User: The target is the addiction module antidote protein from Sphingobium.

Target sequence: MMTIELTRFDAAAYLTEAEDQADLLAEALATGDVHVITQAIGIVARAHGMTELAQETGIKRQQLYRVLGPEGNPTLGTMLKLLPALGLRMRIEAAA

Starting nanobody, numbered sequentially along the chain: EVQLVESGGGLVQAGGSLRLSCVASGILVEKTVLAWYRQPPGNERDWVATIFLRFIKYADSVKGRFTVSRDNAKNTLYLQMNSLEPEDTATYYCWDFLYDIWGQGTLVTVSS

A model of the two together, with the target as the first chain:
């Protein structure tokens, strides 16, 4: 998607600390809303660097923009590649 | 279709205050990454602030003077600008991360 690449979103100025990024993702996951979750992952991915993320995961940069874009719904397999590359991991907790 | 419409710009004296509004359609402001940017005359567009869920971040140049808020019922994002300086003169834009959509901008002029 050319529009995502043309916009100079400064994710580094938004969230740079790993603990802030994890808190954002946890809050997004708690909503259960795919679009909220996708945006949260997108912010963290842009802060990491999309070119670097593509190299680390083996996912083409164009595909990363697509799965994290407005129509995106990343698969579990995609999530399992993205999160470790971003320095994050999923943990399951029992609901109260 | 996603649209963002800014308003509230104008001429203000240094030290004054102004509140900008960004009315959204096609998205919900409480579920979207939204940001304020500004473009000073003859310069590049600069990041001002971002809001998503309960997280809000500001550029160092505006911390303590500018405040972002939302009114979910009106689907509107606000930028409250206090202690304005001539260097705050710019066209202010609202921006949506997911769709990469900009508003038309609203001009703020701060005079000495």
């Amino acid at each position: 998607m050319m529009t995502i690449e043309l916009t100079r979103f400064d994710a580094a100025a938004y969230l740079t600390e790993a603990e802030d990024q994890a808190d954002l993702l946890a809050e997004a996951l708690a909503t259960g809303d795919v679009h909220v979750i996708t945006q949260a992952i997108g912010i963290v991915a842009r802060a990491h660097g999309m070119t670097e993320l593509a190299q680390e995961t083996g996912i083409k940069r164009q595909q990363l923009y697509r799965v994290l874009g407005p129509e995106g719904n990343p698969t579990l397999g995609t999530m399992l590649k993205l999160l470790p590359a971003l320095g994050l991991r999923m943990r399951i907790e029992a609901a109260a | 279709e996603v649209q963002l419409v800014e308003s509230g710009g104008g001429l203000v004296q240094a030290g004054g205050s102004l509140r900008l509004s960004c009315v959204a359609s096609g998205i919900l402001v409480e579920k979207t990454v939204l940001a304020w940017y500004r473009q000073p005359p003859g310069n590049e567009r600069d990041w001002v602030a971002t809001i998503f869920l309960r997280f809000i971040k500001y550029a160092d140049s505006v911390k303590g003077r500018f405040t972002v808020s939302r009114d979910n019922a009106k689907n509107t994002l606000y930028l409250q600008m206090n202690s304005l300086e001539p260097e705050d003169t710019a066209t202010y834009y609202c921006w949506d991360f997911l769709y990469d959509i900009w508003g038309q901008g609203t001009l703020v002029t701060v005079s000495s």

Reply: All the structures here are modeled, so every effect on binding is a prediction and not a measurement.

User: What happens when the binder takes F52R and F55L together?

Reply: Both sit in CDR2. F52 rests against the target's L24, V36, Q39, A40 and I43, and F55 against its D23, L24 and E27. The mutant scores far below the starting sequence, which stays the parent. No reliable binding position emerges. Putting a charged arginine into a mostly hydrophobic patch is plausibly costly, though the loss of the ring at 55 may also contribute.

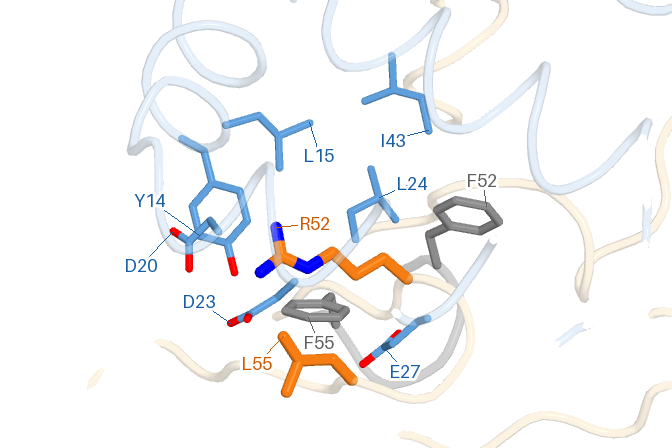
F52R and F55L near the target's L24, E27 and I43, with old side chains gray, new ones orange and target residues blue. Only one of the repeated predictions is pictured each time, with dashes for its possible hydrogen bonds; a bond that most other predictions lack is treated as absent in the text.

User: What about F52I with W95F?

Reply: F52 covers that same patch, while W95 in CDR3 leans on the target's F9. By the model, this pair is much less likely to bind than the parent sequence, and again its placement is uncertain. Both replacements are hydrophobic but smaller, so size and shape may matter as well as greasiness. Their effects can't be separated.

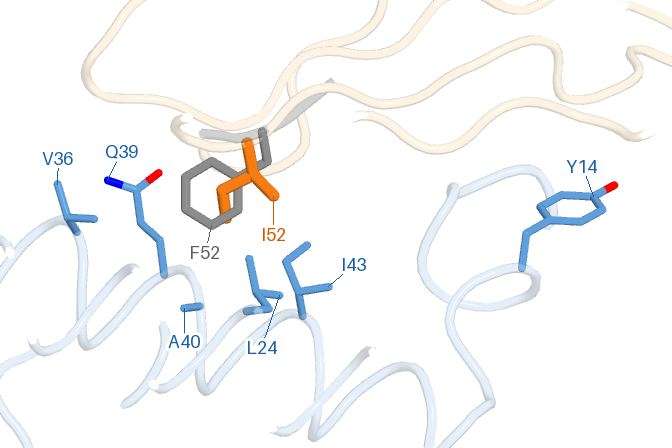
F52I beside the target's L24, V36, Q39, A40 and I43.

User: How does T32N fare?

Reply: T32, in CDR1, only grazes the target's Q39. The mutant scores above the parent sequence and takes its place. N32 hardly touches Q39 either, although the binder's F97 now packs against that residue. The benefit may come from a small adjustment of the loops, but the contacts don't really explain it.

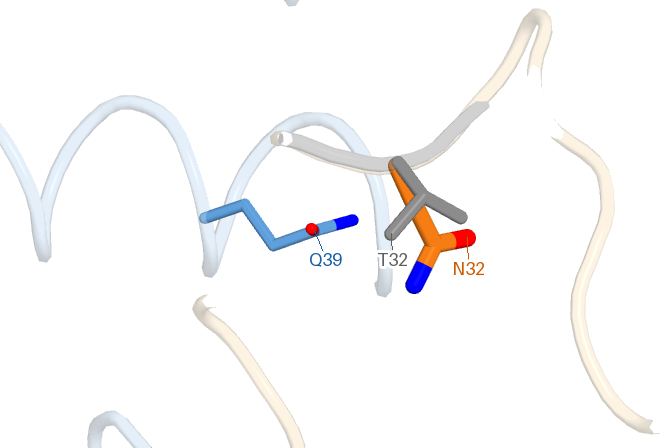
T32N next to the target's Q39.

User: And F55I with I56G?

Reply: In the current parent sequence, F55 lies against the target's D23, L24 and E27 and makes a backbone hydrogen bond to its Y14. The neighboring I56 just brushes Y14. This mutant scores well below the parent. I55 keeps only L24, G56 has no lasting contact, and the binder's F97 leaves Q39. Isoleucine probably covers less of the helix than a flat ring does, and glycine may loosen CDR2.

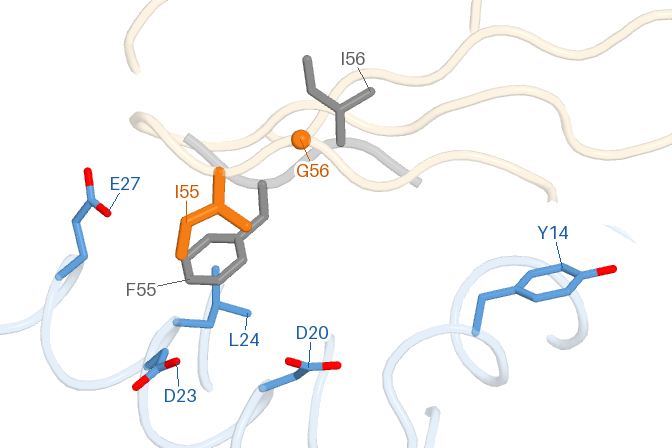
F55I and I56G with the target's Y14, D23, L24 and E27.

User: What does L53I do?

Reply: L53, in CDR2, nestles against the target's E27, A28 and V36. With isoleucine there, the binder is less likely to bind, by the model. I53 holds on to E27 alone, and a new contact between the binder's Y37 and the target's F9 doesn't make up the difference. Isoleucine branches closer to the backbone than leucine, which likely keeps it from reaching A28 and V36.

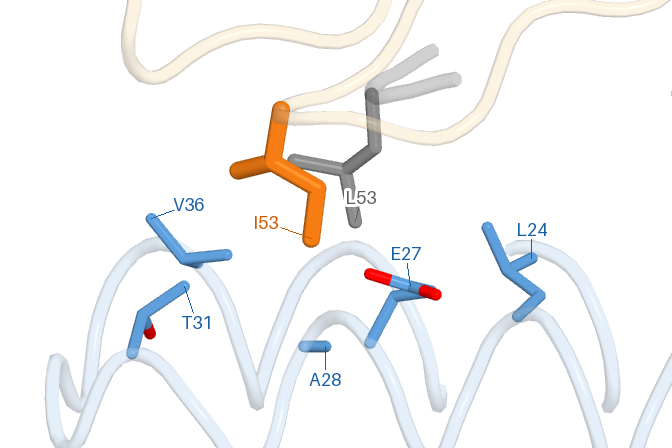
L53I among the target's E27, A28 and V36.

User: Suppose L53G is combined with L98I?

Reply: L53 has those same partners, and L98 in CDR3 touches the target's Q39, G69 and P70. The combination scores far below the parent sequence. G53 scarcely meets E27, while I98 lies against H35 and Q39. The binder shifts, and its V33 and F52 both lose Q39. Removing the side chain at 53 could unseat CDR2, but this pair alone can't show which substitution is responsible.

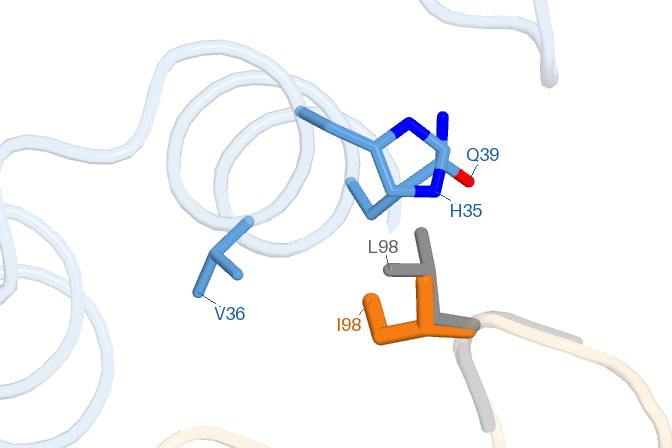
L98I near the target's H35, V36 and Q39, with the old binder laid onto the new pose.

User: And L53G by itself?

Reply: This removes the leucine that spans the target's E27, A28 and V36, and leaves L98 alone. The model again finds the mutant far less likely to bind. G53 makes only a glancing contact with E27, and as the binder moves, its V33 loses the target's I43 and its F52 loses Q39. So L53G is enough for a large drop. Taken with L53I, it suggests that leucine's reach helps anchor the loop.

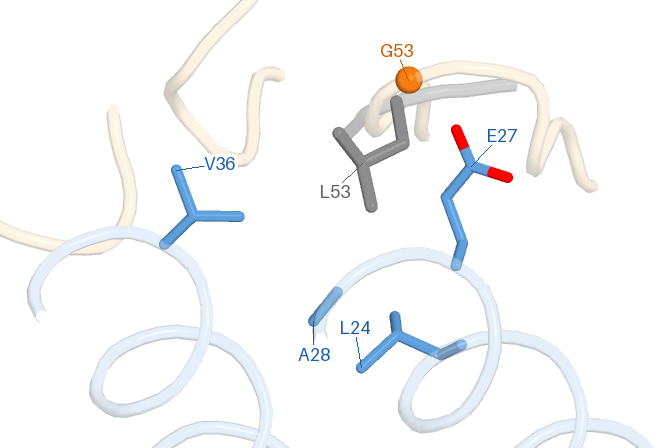
L53G facing the target's E27, A28 and V36.

User: What comes of F55G with F97Y?

Reply: F55 covers the target's D23, L24 and E27, with its backbone bonded to Y14. F97, in CDR3, sits against the target's Q39, G42, I43 and R46. The mutant scores far below the parent sequence. It docks differently: G55 has no stable partner, and Y97 touches A11 and I43 while its backbone hydrogen-bonds to Q39. Losing the ring at 55 may release the original arrangement, so this says little about tyrosine alone.

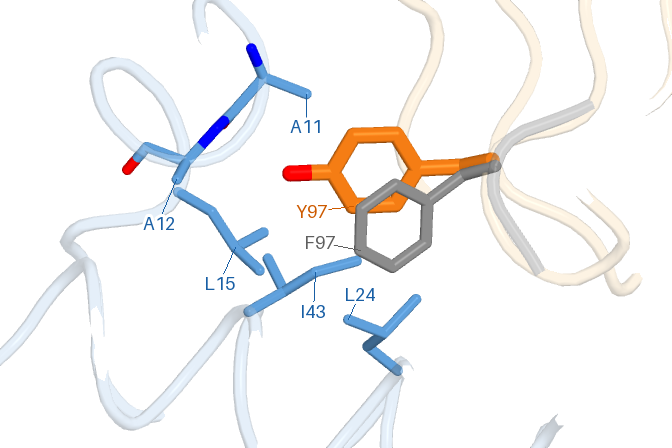
F97Y near the target's A11, L15 and I43, with the old binder laid onto the new pose.

User: What if the only substitution is F97W?

Reply: F97 starts against the target's Q39, G42, I43 and R46. The mutant scores about level with the parent sequence, which is kept. W97 preserves all those contacts and adds the target's F9, while the binder's V33 loses I43. The site seems to have room for a larger aromatic ring without rewarding it.

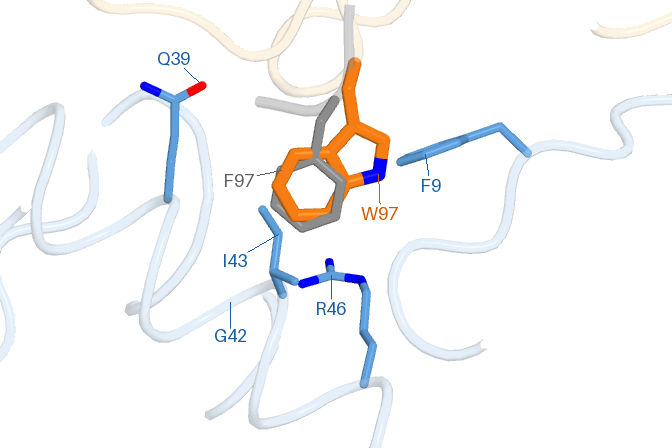
W97 replacing F97 among the target's F9, Q39, I43 and R46.

User: How about T50A and K57F?

Reply: These CDR2 residues both rest on the target's Y14. By the model, the mutant is more likely to bind, and it becomes the parent sequence. F57 spreads across the target's A11, Y14 and L15, whereas A50 only skims A11. The binder's V33 and F97 also pick up the target's F9. A ring probably suits this hydrophobic surface better than a charged lysine, and alanine may make room, but neither substitution is tested alone.

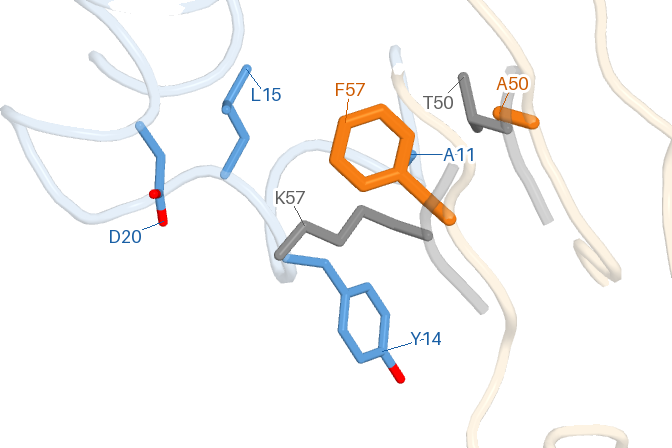
K57F and T50A by the target's A11, Y14 and L15.

User: What is the effect of Y58G with F97L?

Reply: Y58, in CDR2, has only slight contact with the target's Y14, while F97 now reaches its F9, Q39, G42, I43 and R46. This one scores below the parent sequence. G58 remains marginal, and L97 retains just F9. Since tryptophan is tolerated at 97, leucine may lack the broad face needed to cover the helix, though glycine at 58 could also make the binder less rigid.

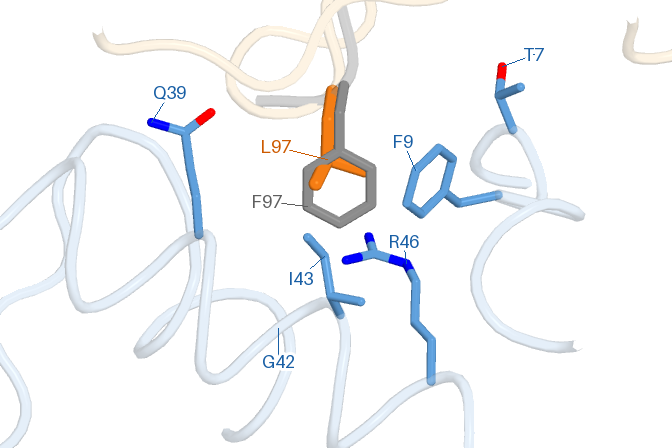
F97L with the target's F9, Q39, I43 and R46.

User: And L53G together with F55S?

Reply: Between them, L53 and F55 cover the target's D23, L24, E27, A28 and V36. The predicted chance of binding falls far below the parent's, and the model can't place the mutant with confidence. Stripping both hydrophobic side chains likely leaves CDR2 little to grip with. L53G is damaging alone in the earlier parent, so serine's share is unknown.

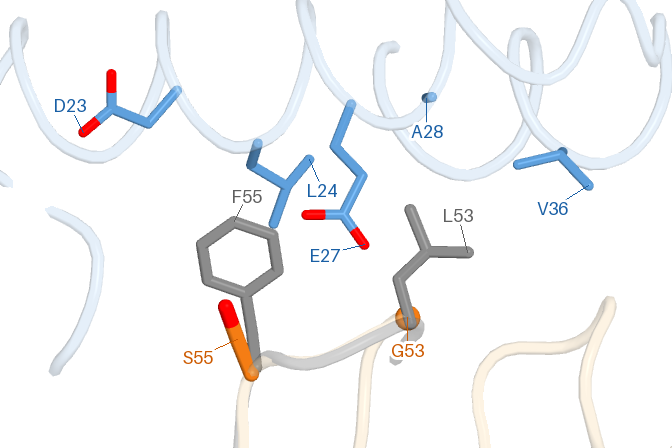
L53G and F55S near the target's L24, E27 and V36, with the mutant laid onto the earlier design's pose.

User: What do L34M and L98S do?

Reply: L34, in CDR1, has no consistent contact with the target, and L98 lies against the target's Q39, G69 and P70. The mutant scores above the parent sequence, so both substitutions are carried forward. S98 hydrogen-bonds to Q39, and the binder's Y99 gains a hydrogen bond to the target's E71, although F97 loses F9. A small polar residue may suit this edge of the site. M34 still makes no steady contact, but it could help through the binder's own packing.

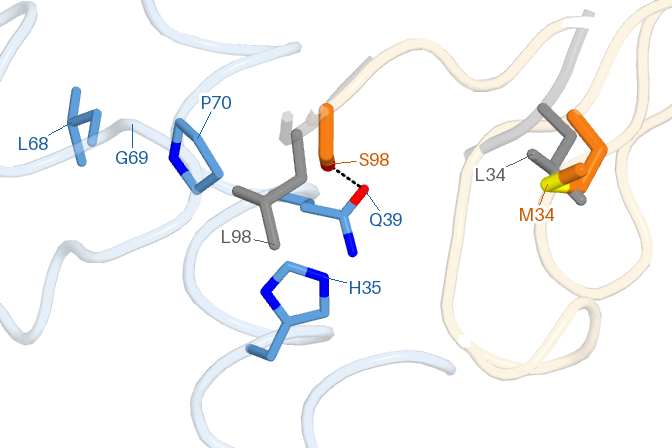
L98S and L34M, with the target's Q39, G69 and P70.

User: What about K31S?

Reply: K31, in CDR1, forms a salt bridge with the target's D33, packs against D33 and V36, and has a backbone hydrogen bond to Q39. By the model, the mutant is about as likely to bind as the parent sequence, which stays unchanged. S31 keeps only the backbone bond. The salt bridge therefore seems to add little, perhaps because water competes for both charges.

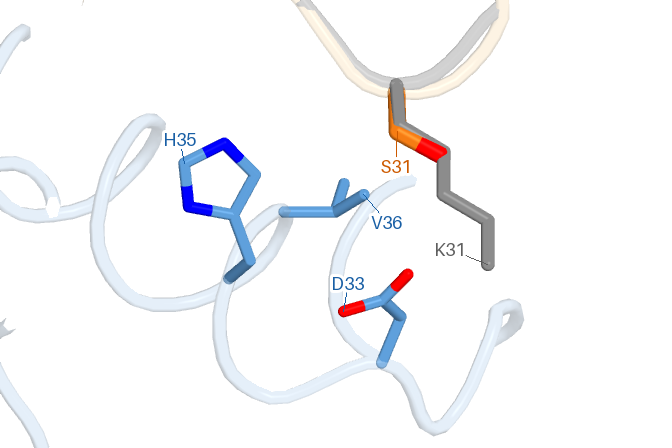
K31S beside the target's D33 and V36.

User: And K31N with S98R?

Reply: K31 engages the target's D33, V36 and Q39, and S98 hydrogen-bonds to Q39. Together the substitutions score below the parent sequence. N31 keeps V36 and the backbone bond, and trades the salt bridge for a hydrogen bond to D33. R98 leaves Q39 to pack against the target's H35 and P70, hydrogen-bonding to H35 and to the backbone of P70. Position 31 tolerates serine, so the bulky arginine is the likelier cause, but it isn't isolated.

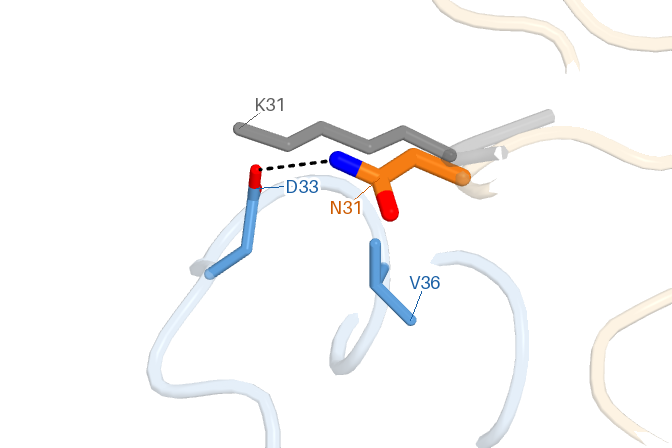
K31N next to the target's D33 and V36.

User: How do A50N and F97R fare?

Reply: In this parent sequence, A50 touches the target's F9, and F97 lies against its D10 and R46. The mutant is less likely to bind, by the model. N50 still meets F9. R97 forms a salt bridge with D10 and a hydrogen bond to F9's backbone, but its positive charge sits close to R46. The binder's V33 and W95 also lose F9, and its F57 loses A11. Charge repulsion and poorer hydrophobic packing may outweigh the new bonds, with either substitution contributing.

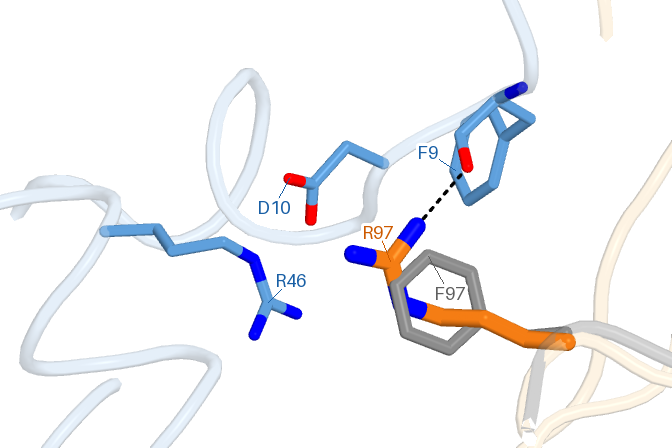
F97R among the target's F9, D10 and R46.

User: Which design comes out best overall?

Reply: The one carrying T32N, L34M, T50A, K57F and L98S. It scores far above the starting sequence, and its interface is predicted with confidence.

Its sequence is: EVQLVESGGGLVQAGGSLRLSCVASGILVEKNVMAWYRQPPGNERDWVAAIFLRFIFYADSVKGRFTVSRDNAKNTLYLQMNSLEPEDTATYYCWDFSYDIWGQGTLVTVSS

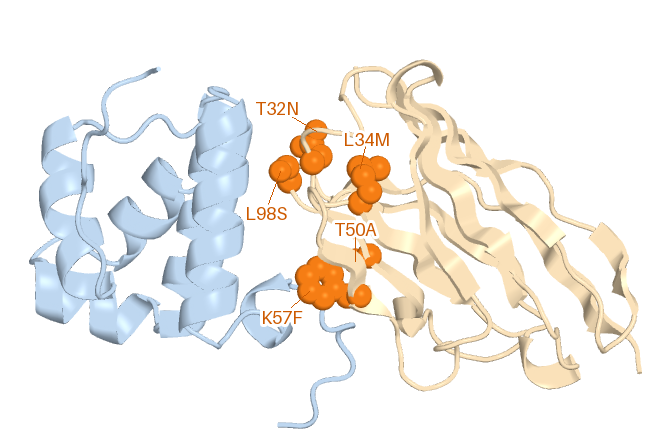
The whole final complex, with the target pale blue, the binder pale orange and side chains that differ from the start as orange spheres.

User: What does this target want from a binder?

Reply: The predictions favor a hydrophobic CDR2 fitted to the target's helices. The binder's F52 covers L24, V36, A40 and I43, its L53 reaches A28 and V36, and its F55 lies over L15, D23 and L24. Leucine at 53 has the clearest support, because the rings at 52 and 55 are only ever changed in double mutants.

They also favor covering the target's F9, A11, Y14 and L15, here with an aromatic residue at binder position 57, a small one at 50, and W47 and W95 alongside. Position 97 appears to suit phenylalanine or tryptophan. Around the edge, the favored design has polar partners: its N32 bonds to the target's H35, S98 to Q39, Y99 to E71 and R54 to E27. The charge at binder position 31 looks dispensable.

The model argues against isoleucine or glycine at 53. With less certainty, it disfavors giving up the rings at 52, 55 or 97, and placing arginine at 52, 97 or 98, even where that adds hydrogen bonds or a salt bridge.